The target was the Velvet domain-containing protein of Tieghemiomyces parasiticus.

Target sequence: MARPLATRPGPNMSSPAHPGANRYSLSVVQSPVRARMGGFGDKDRRPLDPPPVVRLDVFDAHGRPLLVEESPFYACQVTVWSEDRQTDCSIVINPATIPAQPTFPSTAIFALNQPVRTRNLLGSIAATAQQLKDLDGREALFFIFSDLAVRTEGRFVLRFAFFVLPR

Starting minibinder: MPRFALTPPPRDPAARERWIRRVYPEVAELARALGRDRVRPPLAVLDLVEPIEVGGDPAVVRRPR

This is the structural model for those sequences.
Amino acid sequence: MARPLATRPGPNMSSPAHPGANRYSLSVVQSPVRARMGGFGDKDRRPLDPPPVVRLDVFDAHGRPLLVEESPFYACQVTVWSEDRQTDCSIVINPATIPAQPTFPSTAIFALNQPVRTRNLLGSIAATAQQLKDLDGREALFFIFSDLAVRTEGRFVLRFAFFVLPR
Amino acid sequence: MPRFALTPPPRDPAARERWIRRVYPEVAELARALGRDRVRPPLAVLDLVEPIEVGGDPAVVRRPR
């Protein structure tokens, strides 16, 4: 099968900000498949395997590839979502902080004993683009998330949001 | 257990910036650390096609499927 398209059709291509603006394409080039839950302790780190890697392709207004970008700065943030993509699962409640019994009739006392919310997706969830060679030896831009872990069991979709950080 | 539905960004610029900082706090903090005061909406969003499976023991969790 040939790869005749320099760009992918569909939702992964950015909309240009204005008629002379660059266009951007993201593709996942390494996808995690499974992991062990990290739990709510502070020592059990179970990184996603393999680590996710997202490739960034930049094109000029005429659709020609741009190899290297110096400025503006490129960033990507990853979040974790439910399998049906309807629920952001990035924040969870630590179950050890849920009261064992509902014995607090006072609203003020109950509010002071609220369960603790914490991040479900651990690690460095924001990254800048790195210029590296791909498996074919070509220079490209990548976002690499090498230390991500998920506290809770389940099936999740990772969502990558791409930003250009203007001056 | 909190649930968040993804909503489109607000059209009002001030509300949109607050929304971005609430939804993408890590990029907003990265931008501040790099000396960039403003945060704009993402230009693209990409979901993994295949879900990841997270279990207590991956062999045990995968089996009951």

All structures and effects described here were predicted by computation and assessed at the binding interface, not measured.

## Step 1: F4N and I52W

With F4N and I52W in place, the binder was predicted to bind worse than the starting design, which remained the incumbent. Binder F4, in a loop, had made no lasting contact. Binder I52, in the second strand, had nestled against target P32, L48, F156 and L158, its backbone hydrogen-bonded to F156. The double mutant could not be placed reliably, so neither mutation could be singled out.

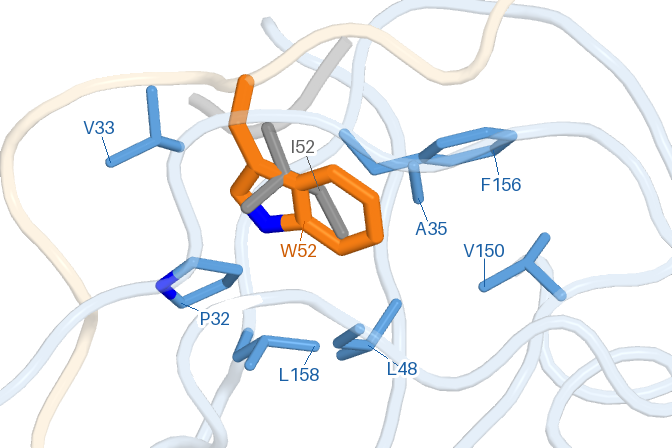
I52W near target P32, L48, F156 and L158, with the old side chain gray, the new one orange and target residues blue. Dashes in these pictures mark polar contacts in a single prediction; only those that persist from model to model count as bonds in the text.

## Step 2: I52W

When I52W was introduced alone, binding was predicted to weaken. Tryptophan kept the isoleucine's contacts and also reached target V150. However, binder L46 lost target V28, and binder D47 no longer rested against target V157 and R159. The bulky ring may have fitted this hydrophobic site only at the expense of the neighboring strand.

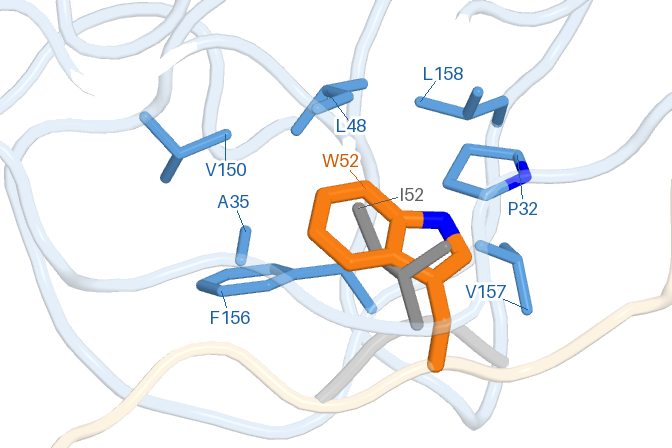
I52W among target P32, L48, V150, F156 and L158.

## Step 3: D47E

The computed effect of D47E was roughly neutral, and the incumbent stood. Binder D47, in the first strand, had formed salt bridges with target R85 and R159. The longer glutamate preserved both and lay against R85, while giving up target V157. Either acid appeared to suit this basic patch.

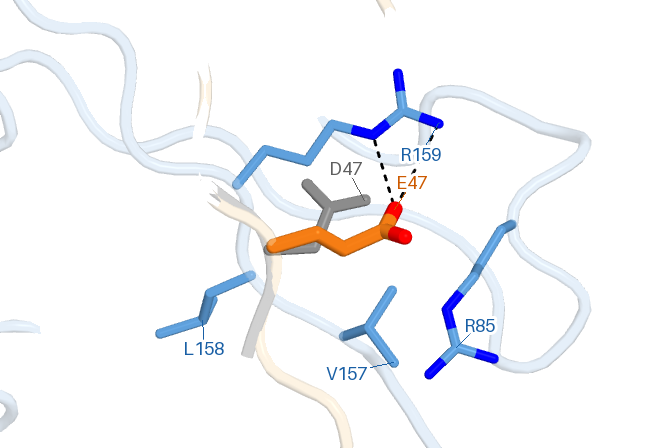
D47E beside target R85, V157 and R159.

## Step 4: P51R

P51R destabilized the modelled complex. The binder's loop proline had touched target E83, R155 and V157. Arginine formed a salt bridge with E83 but lost the other partners, and the binder shifted, loosening its first strand's contacts. The new charge pair probably could not repay the loss of a compact, rigid residue.

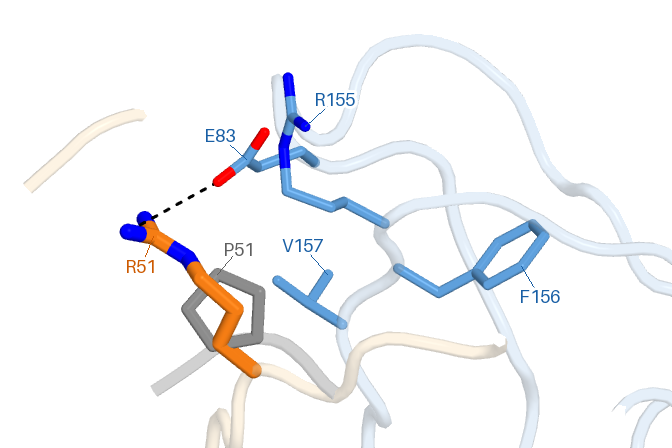
P51R near target E83, R155 and V157.

## Step 5: A5V and D47E

Carrying both A5V and D47E, the binder was predicted to bind better, and it became the incumbent. Binder A5, in the N-terminal loop, had lacked a stable partner, whereas valine lay against target R159. Binder E47 retained the salt bridges to target R85 and R159 and this time also touched V157. Since D47E alone had been neutral, the larger nonpolar surface of valine probably mattered, although it may have needed the glutamate.

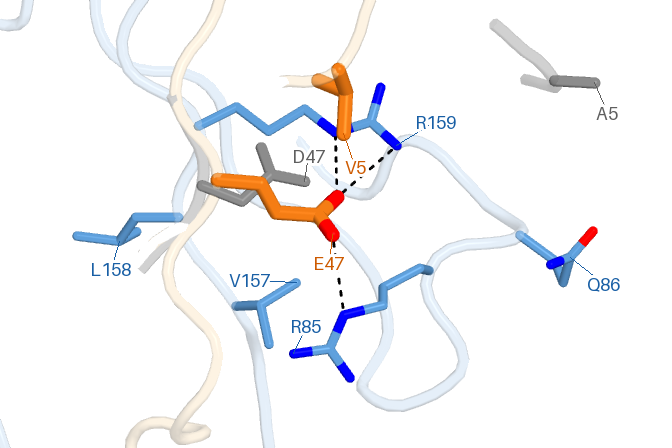
D47E and A5V with target R85, V157 and R159.

## Step 6: E50L

On introducing E50L, predicted binding fell sharply. The binder's loop glutamate had only brushed target R85, F156 and V157. Leucine instead settled among target P32, A35, L48 and L158 and made a backbone hydrogen bond with F156, much as binder I52 had done. This suggested that the new hydrophobic residue competed for that site and pulled the strand out of register.

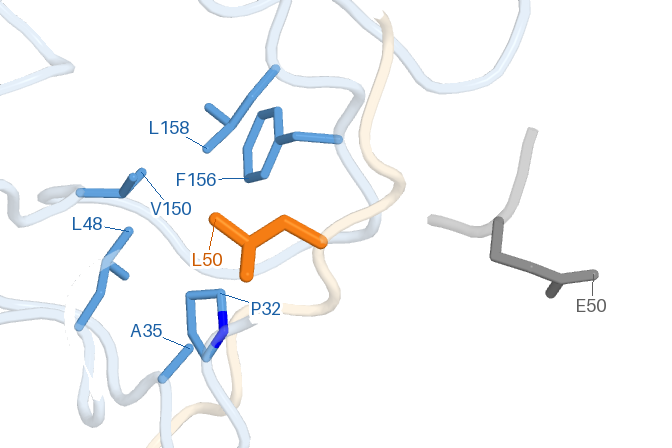
E50L near target P32, A35, L48, F156 and L158, with the old binder laid onto the new pose.

## Step 7: F4N and L43K

The predicted effect of F4N with L43K was strongly unfavorable. Binder L43, in the first strand, had contacted target Y24, F162 and V164 and paired with the F162 backbone. Lysine merely grazed target F163, and the binder moved. Binder residue 4 exchanged faint contacts with target N12 and L26 for one with W81. Lost strand pairing was a likely cause, but this step could not separate the mutations.

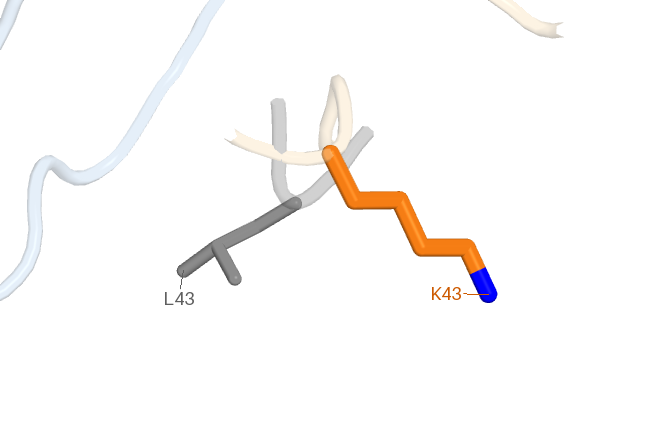
L43K, with the old binder laid onto the new pose and no target residue close enough to draw.

## Step 8: I52W

Made in the incumbent, I52W greatly destabilized the predicted complex. Tryptophan kept the backbone bond to target F156 and added side-chain contact with F156 and V157, while losing V33. Farther away, binder P2 lost target V28 and binder V5 lost target R159. As in step 2, local gains came with losses elsewhere, suggesting that the ring was too large.

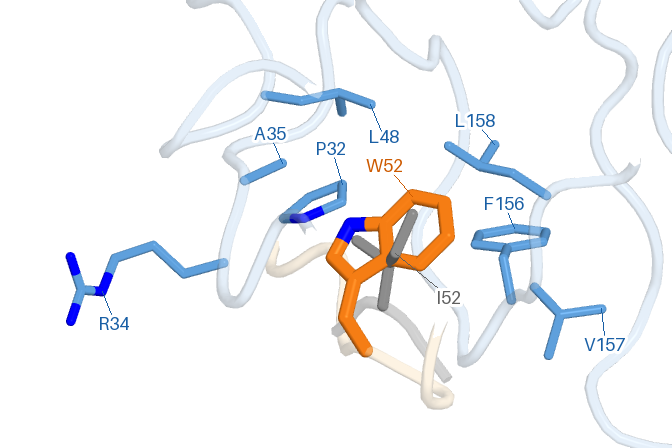
I52W among target P32, R34, L48, F156, V157 and L158.

## Step 9: V23R

With V23R in place, the binder was expected to bind about as well as the incumbent, which was retained. Both valine and arginine, in the binder's first helix, only skimmed target Q77 and T79. The position seemed peripheral enough to accept a long, charged side chain without gaining from it.

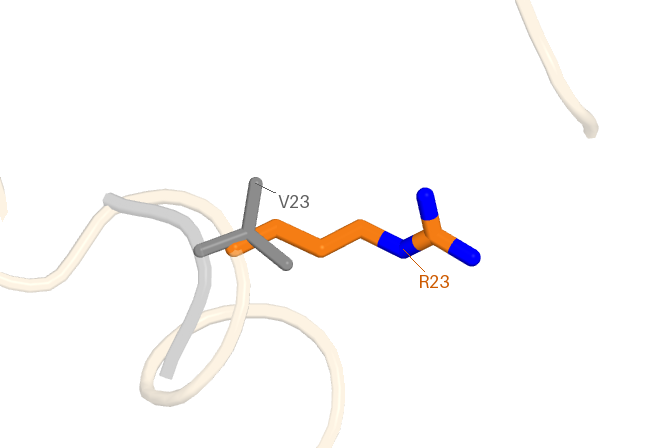
V23R, with no target residue close enough to draw.

## Step 10: L43K

When L43K was introduced alone, binding was predicted to weaken severely. Lysine again lost the leucine's hydrophobic contacts and its backbone pairing with target F162, and the binder shifted. This mutation was therefore sufficient for a loss like that of step 7. A charged side chain was probably a poor match for the nonpolar surface of target F162 and V164.

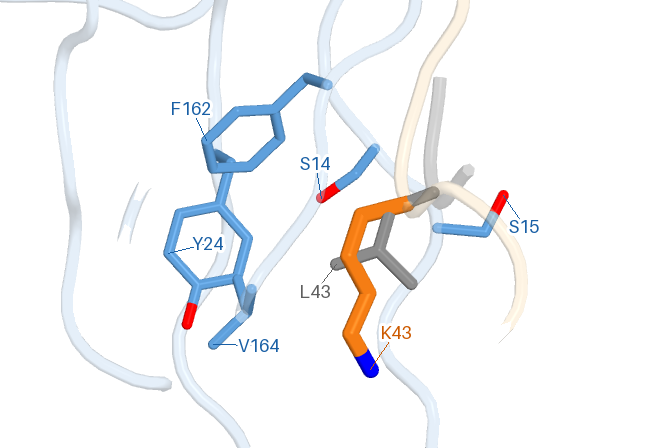
L43K near target Y24, F162 and V164.

## Step 11: F4N

On its own, F4N had an unfavorable computed effect. The binder's phenylalanine had lightly touched target N12 and L26, and asparagine just reached target P11. Binder L34 also lost target P72 and F73, although binder L30 gained target A126 and T128. The faint contacts at position 4 did not themselves explain the decline.

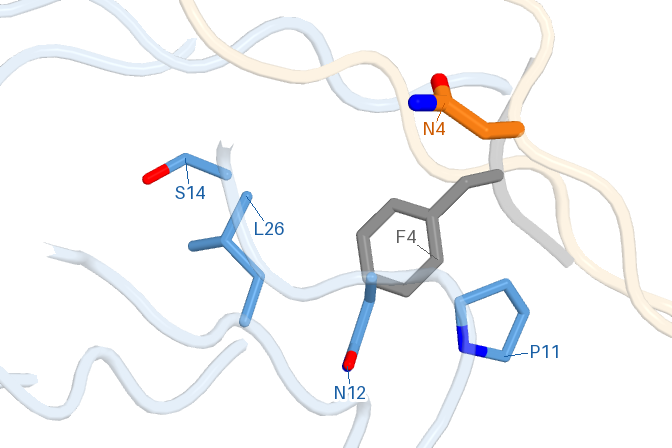
F4N near target P11, N12 and L26.

## Step 12: Y24F and I52W

Together, Y24F and I52W greatly destabilized the modelled complex. Binder Y24, in a loop between the helices, had lain against target Q77, T79, A161 and F163, while binder I52 had occupied its hydrophobic site. The mutant had no dependable placement. Because I52W alone had already been very costly, the pair revealed little about Y24F.

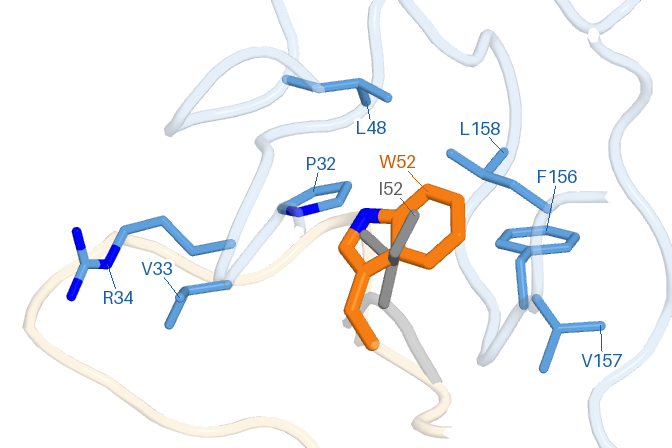
I52W near target P32, L48, F156 and L158.

## Step 13: Y24F

With only Y24F in place, the binder was predicted to bind far worse. Phenylalanine kept target Q77, A161 and F163 but lost T79, while binder V39 lost target F163 and binder P58 lost target R36. The missing hydroxyl may have suited the polar Q77 and T79 or supported the binder's own fold. These modest contact changes did not fully account for so large a penalty.

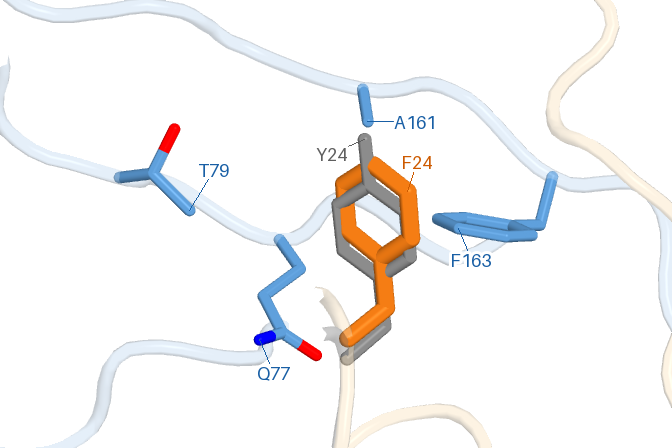
Y24F beside target Q77, T79, A161 and F163.

## Step 14: V49P

Once V49P was introduced, binding was expected to weaken. This binder loop position kept its backbone hydrogen bond to target R85, but binder P2 lost target V28 and binder V5 lost target R159. Proline restricts backbone geometry and may have strained the loop, although the local contacts offered no direct explanation.

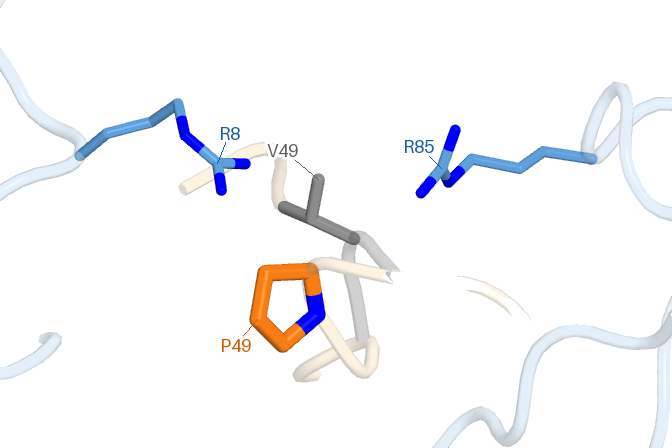
V49P near target R8 and R85.

## Step 15: P8N

The predicted effect of P8N was favorable, and this design, which retained A5V and D47E, became the incumbent. Neither proline nor asparagine at this binder loop position held a persistent target contact, and binder P58 lost target R36. The contacts thus left the gain unexplained. A more flexible N-terminal loop may have settled more easily against the target.

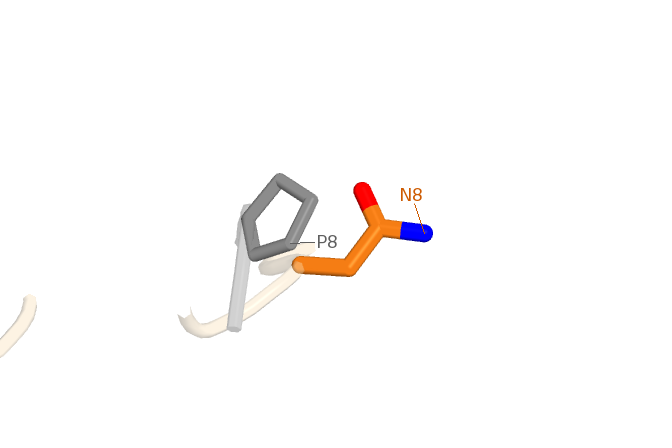
P8N, with no target residue close enough to draw.

## Step 16: I52Y

I52Y destabilized the computed complex. Tyrosine kept most of the isoleucine's partners, exchanging target R34 for side-chain contact with F156. However, neighboring binder E53 lost its backbone hydrogen bond with target V33, and binder L48 lost target P32. Like tryptophan, tyrosine appeared too bulky to sit here without disturbing the adjoining interface.

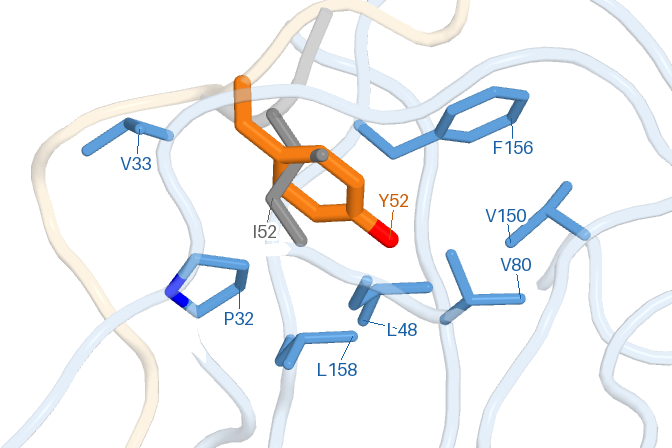
I52Y among target P32, V33, L48, F156 and L158.

## Step 17: F4N and I52W

With F4N and I52W added to the incumbent, the binder was expected to bind far worse. Binder F4 had by then come to rest against target P11 and M13, and binder I52 still lay against target P32, L48 and L158. As in step 1, no trustworthy pose emerged. Each mutation had been unfavorable separately, so both may have contributed.

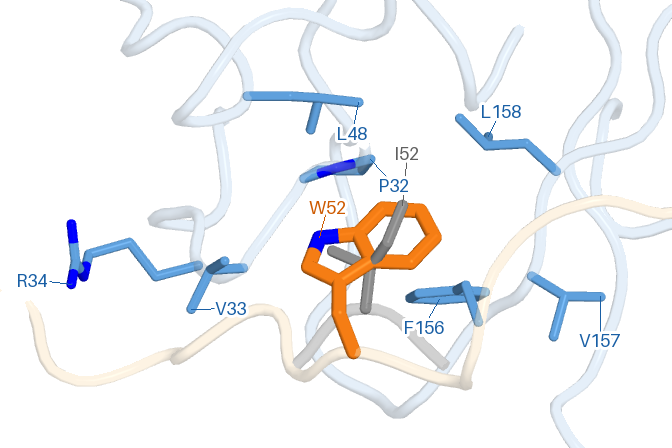
I52W near target P32, R34, L48, F156 and L158.

## Step 18: F4N

When F4N alone was introduced, binding was again predicted to weaken. Asparagine gave up target P11 and M13 and scarcely reached N12. Binder Y24 also lost target T79, and binder E26 lost hydrogen bonds to the backbone of target I125 and A126. A small polar residue probably could not replace the ring against proline and methionine, though the penalty in step 11 suggested an indirect role as well.

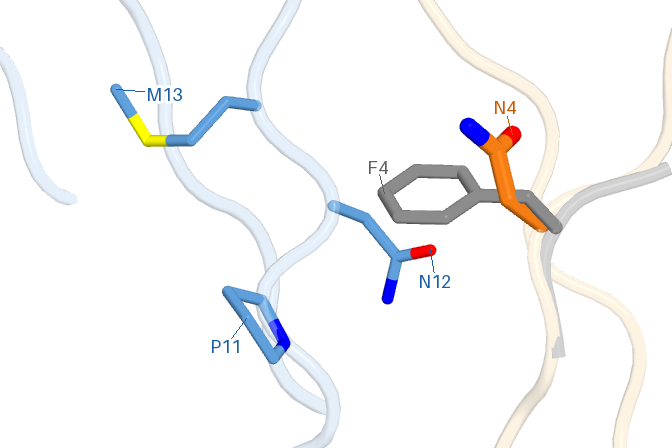
F4N near target P11, N12 and M13.

## Step 19: V23R

The computed effect of V23R was again about neutral, and the incumbent stood. Binder V23 had made a backbone hydrogen bond to target Q77, whereas arginine only brushed Q77 and T79. Binder Y24 and E26 lost the same contacts as in step 18, suggesting that those losses alone had not caused that step's decline.

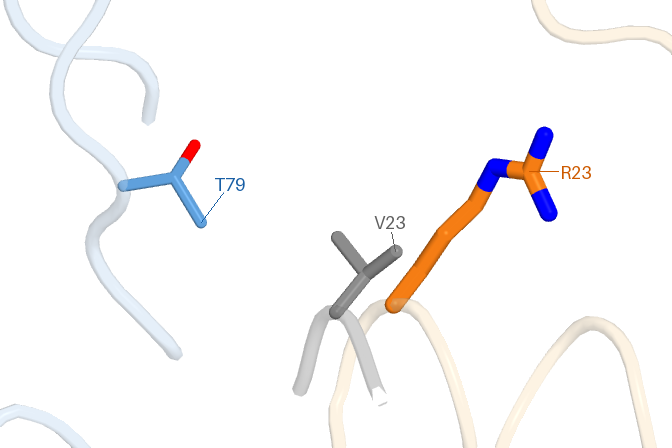
V23R near target T79.

## The final design

The best design was the incumbent from step 15, carrying A5V, P8N and D47E. It had a confidently modelled interface and was predicted to bind far better than the starting design.

Final sequence: MPRFVLTNPPRDPAARERWIRRVYPEVAELARALGRDRVRPPLAVLELVEPIEVGGDPAVVRRPR

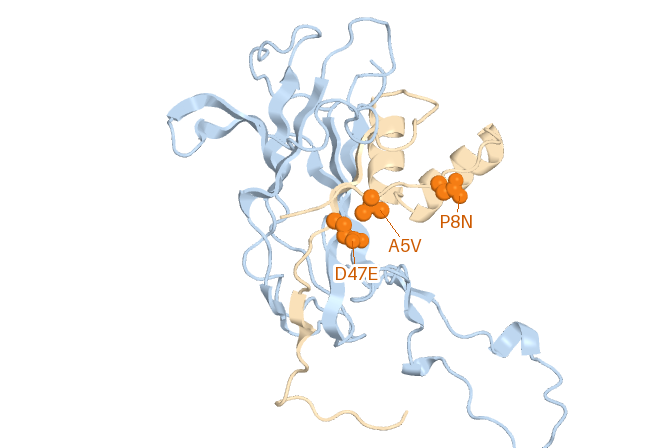
The whole final complex, with the target pale blue, the binder pale orange and side chains that differ from the start as orange spheres.

## What the target wanted

The predictions favored a binder that paired its backbone with the target's strands. Binder residues 43 to 48 ran along target F162, F160 and L158, and residues 52 to 55 ran between target residues 33 to 37 and 154 to 156. This arrangement was best served by hydrophobic leucine at binder position 43 and compact, branched isoleucine at 52. Either acid at 47 complemented target R85 and R159.

Beyond the strands, the models favored the binder's tyrosine at 24, phenylalanine at 4 and proline at 51. Valine at 5, alongside E47, and asparagine at 8 were associated with gains, while position 23 tolerated arginine.

The predictions argued against lysine at binder position 43, large aromatic rings at 52, leucine at 50, proline at 49, arginine at 51, asparagine at 4 and removal of the hydroxyl at 24. An added contact or salt bridge tended not to help when it disturbed the fit of the strands.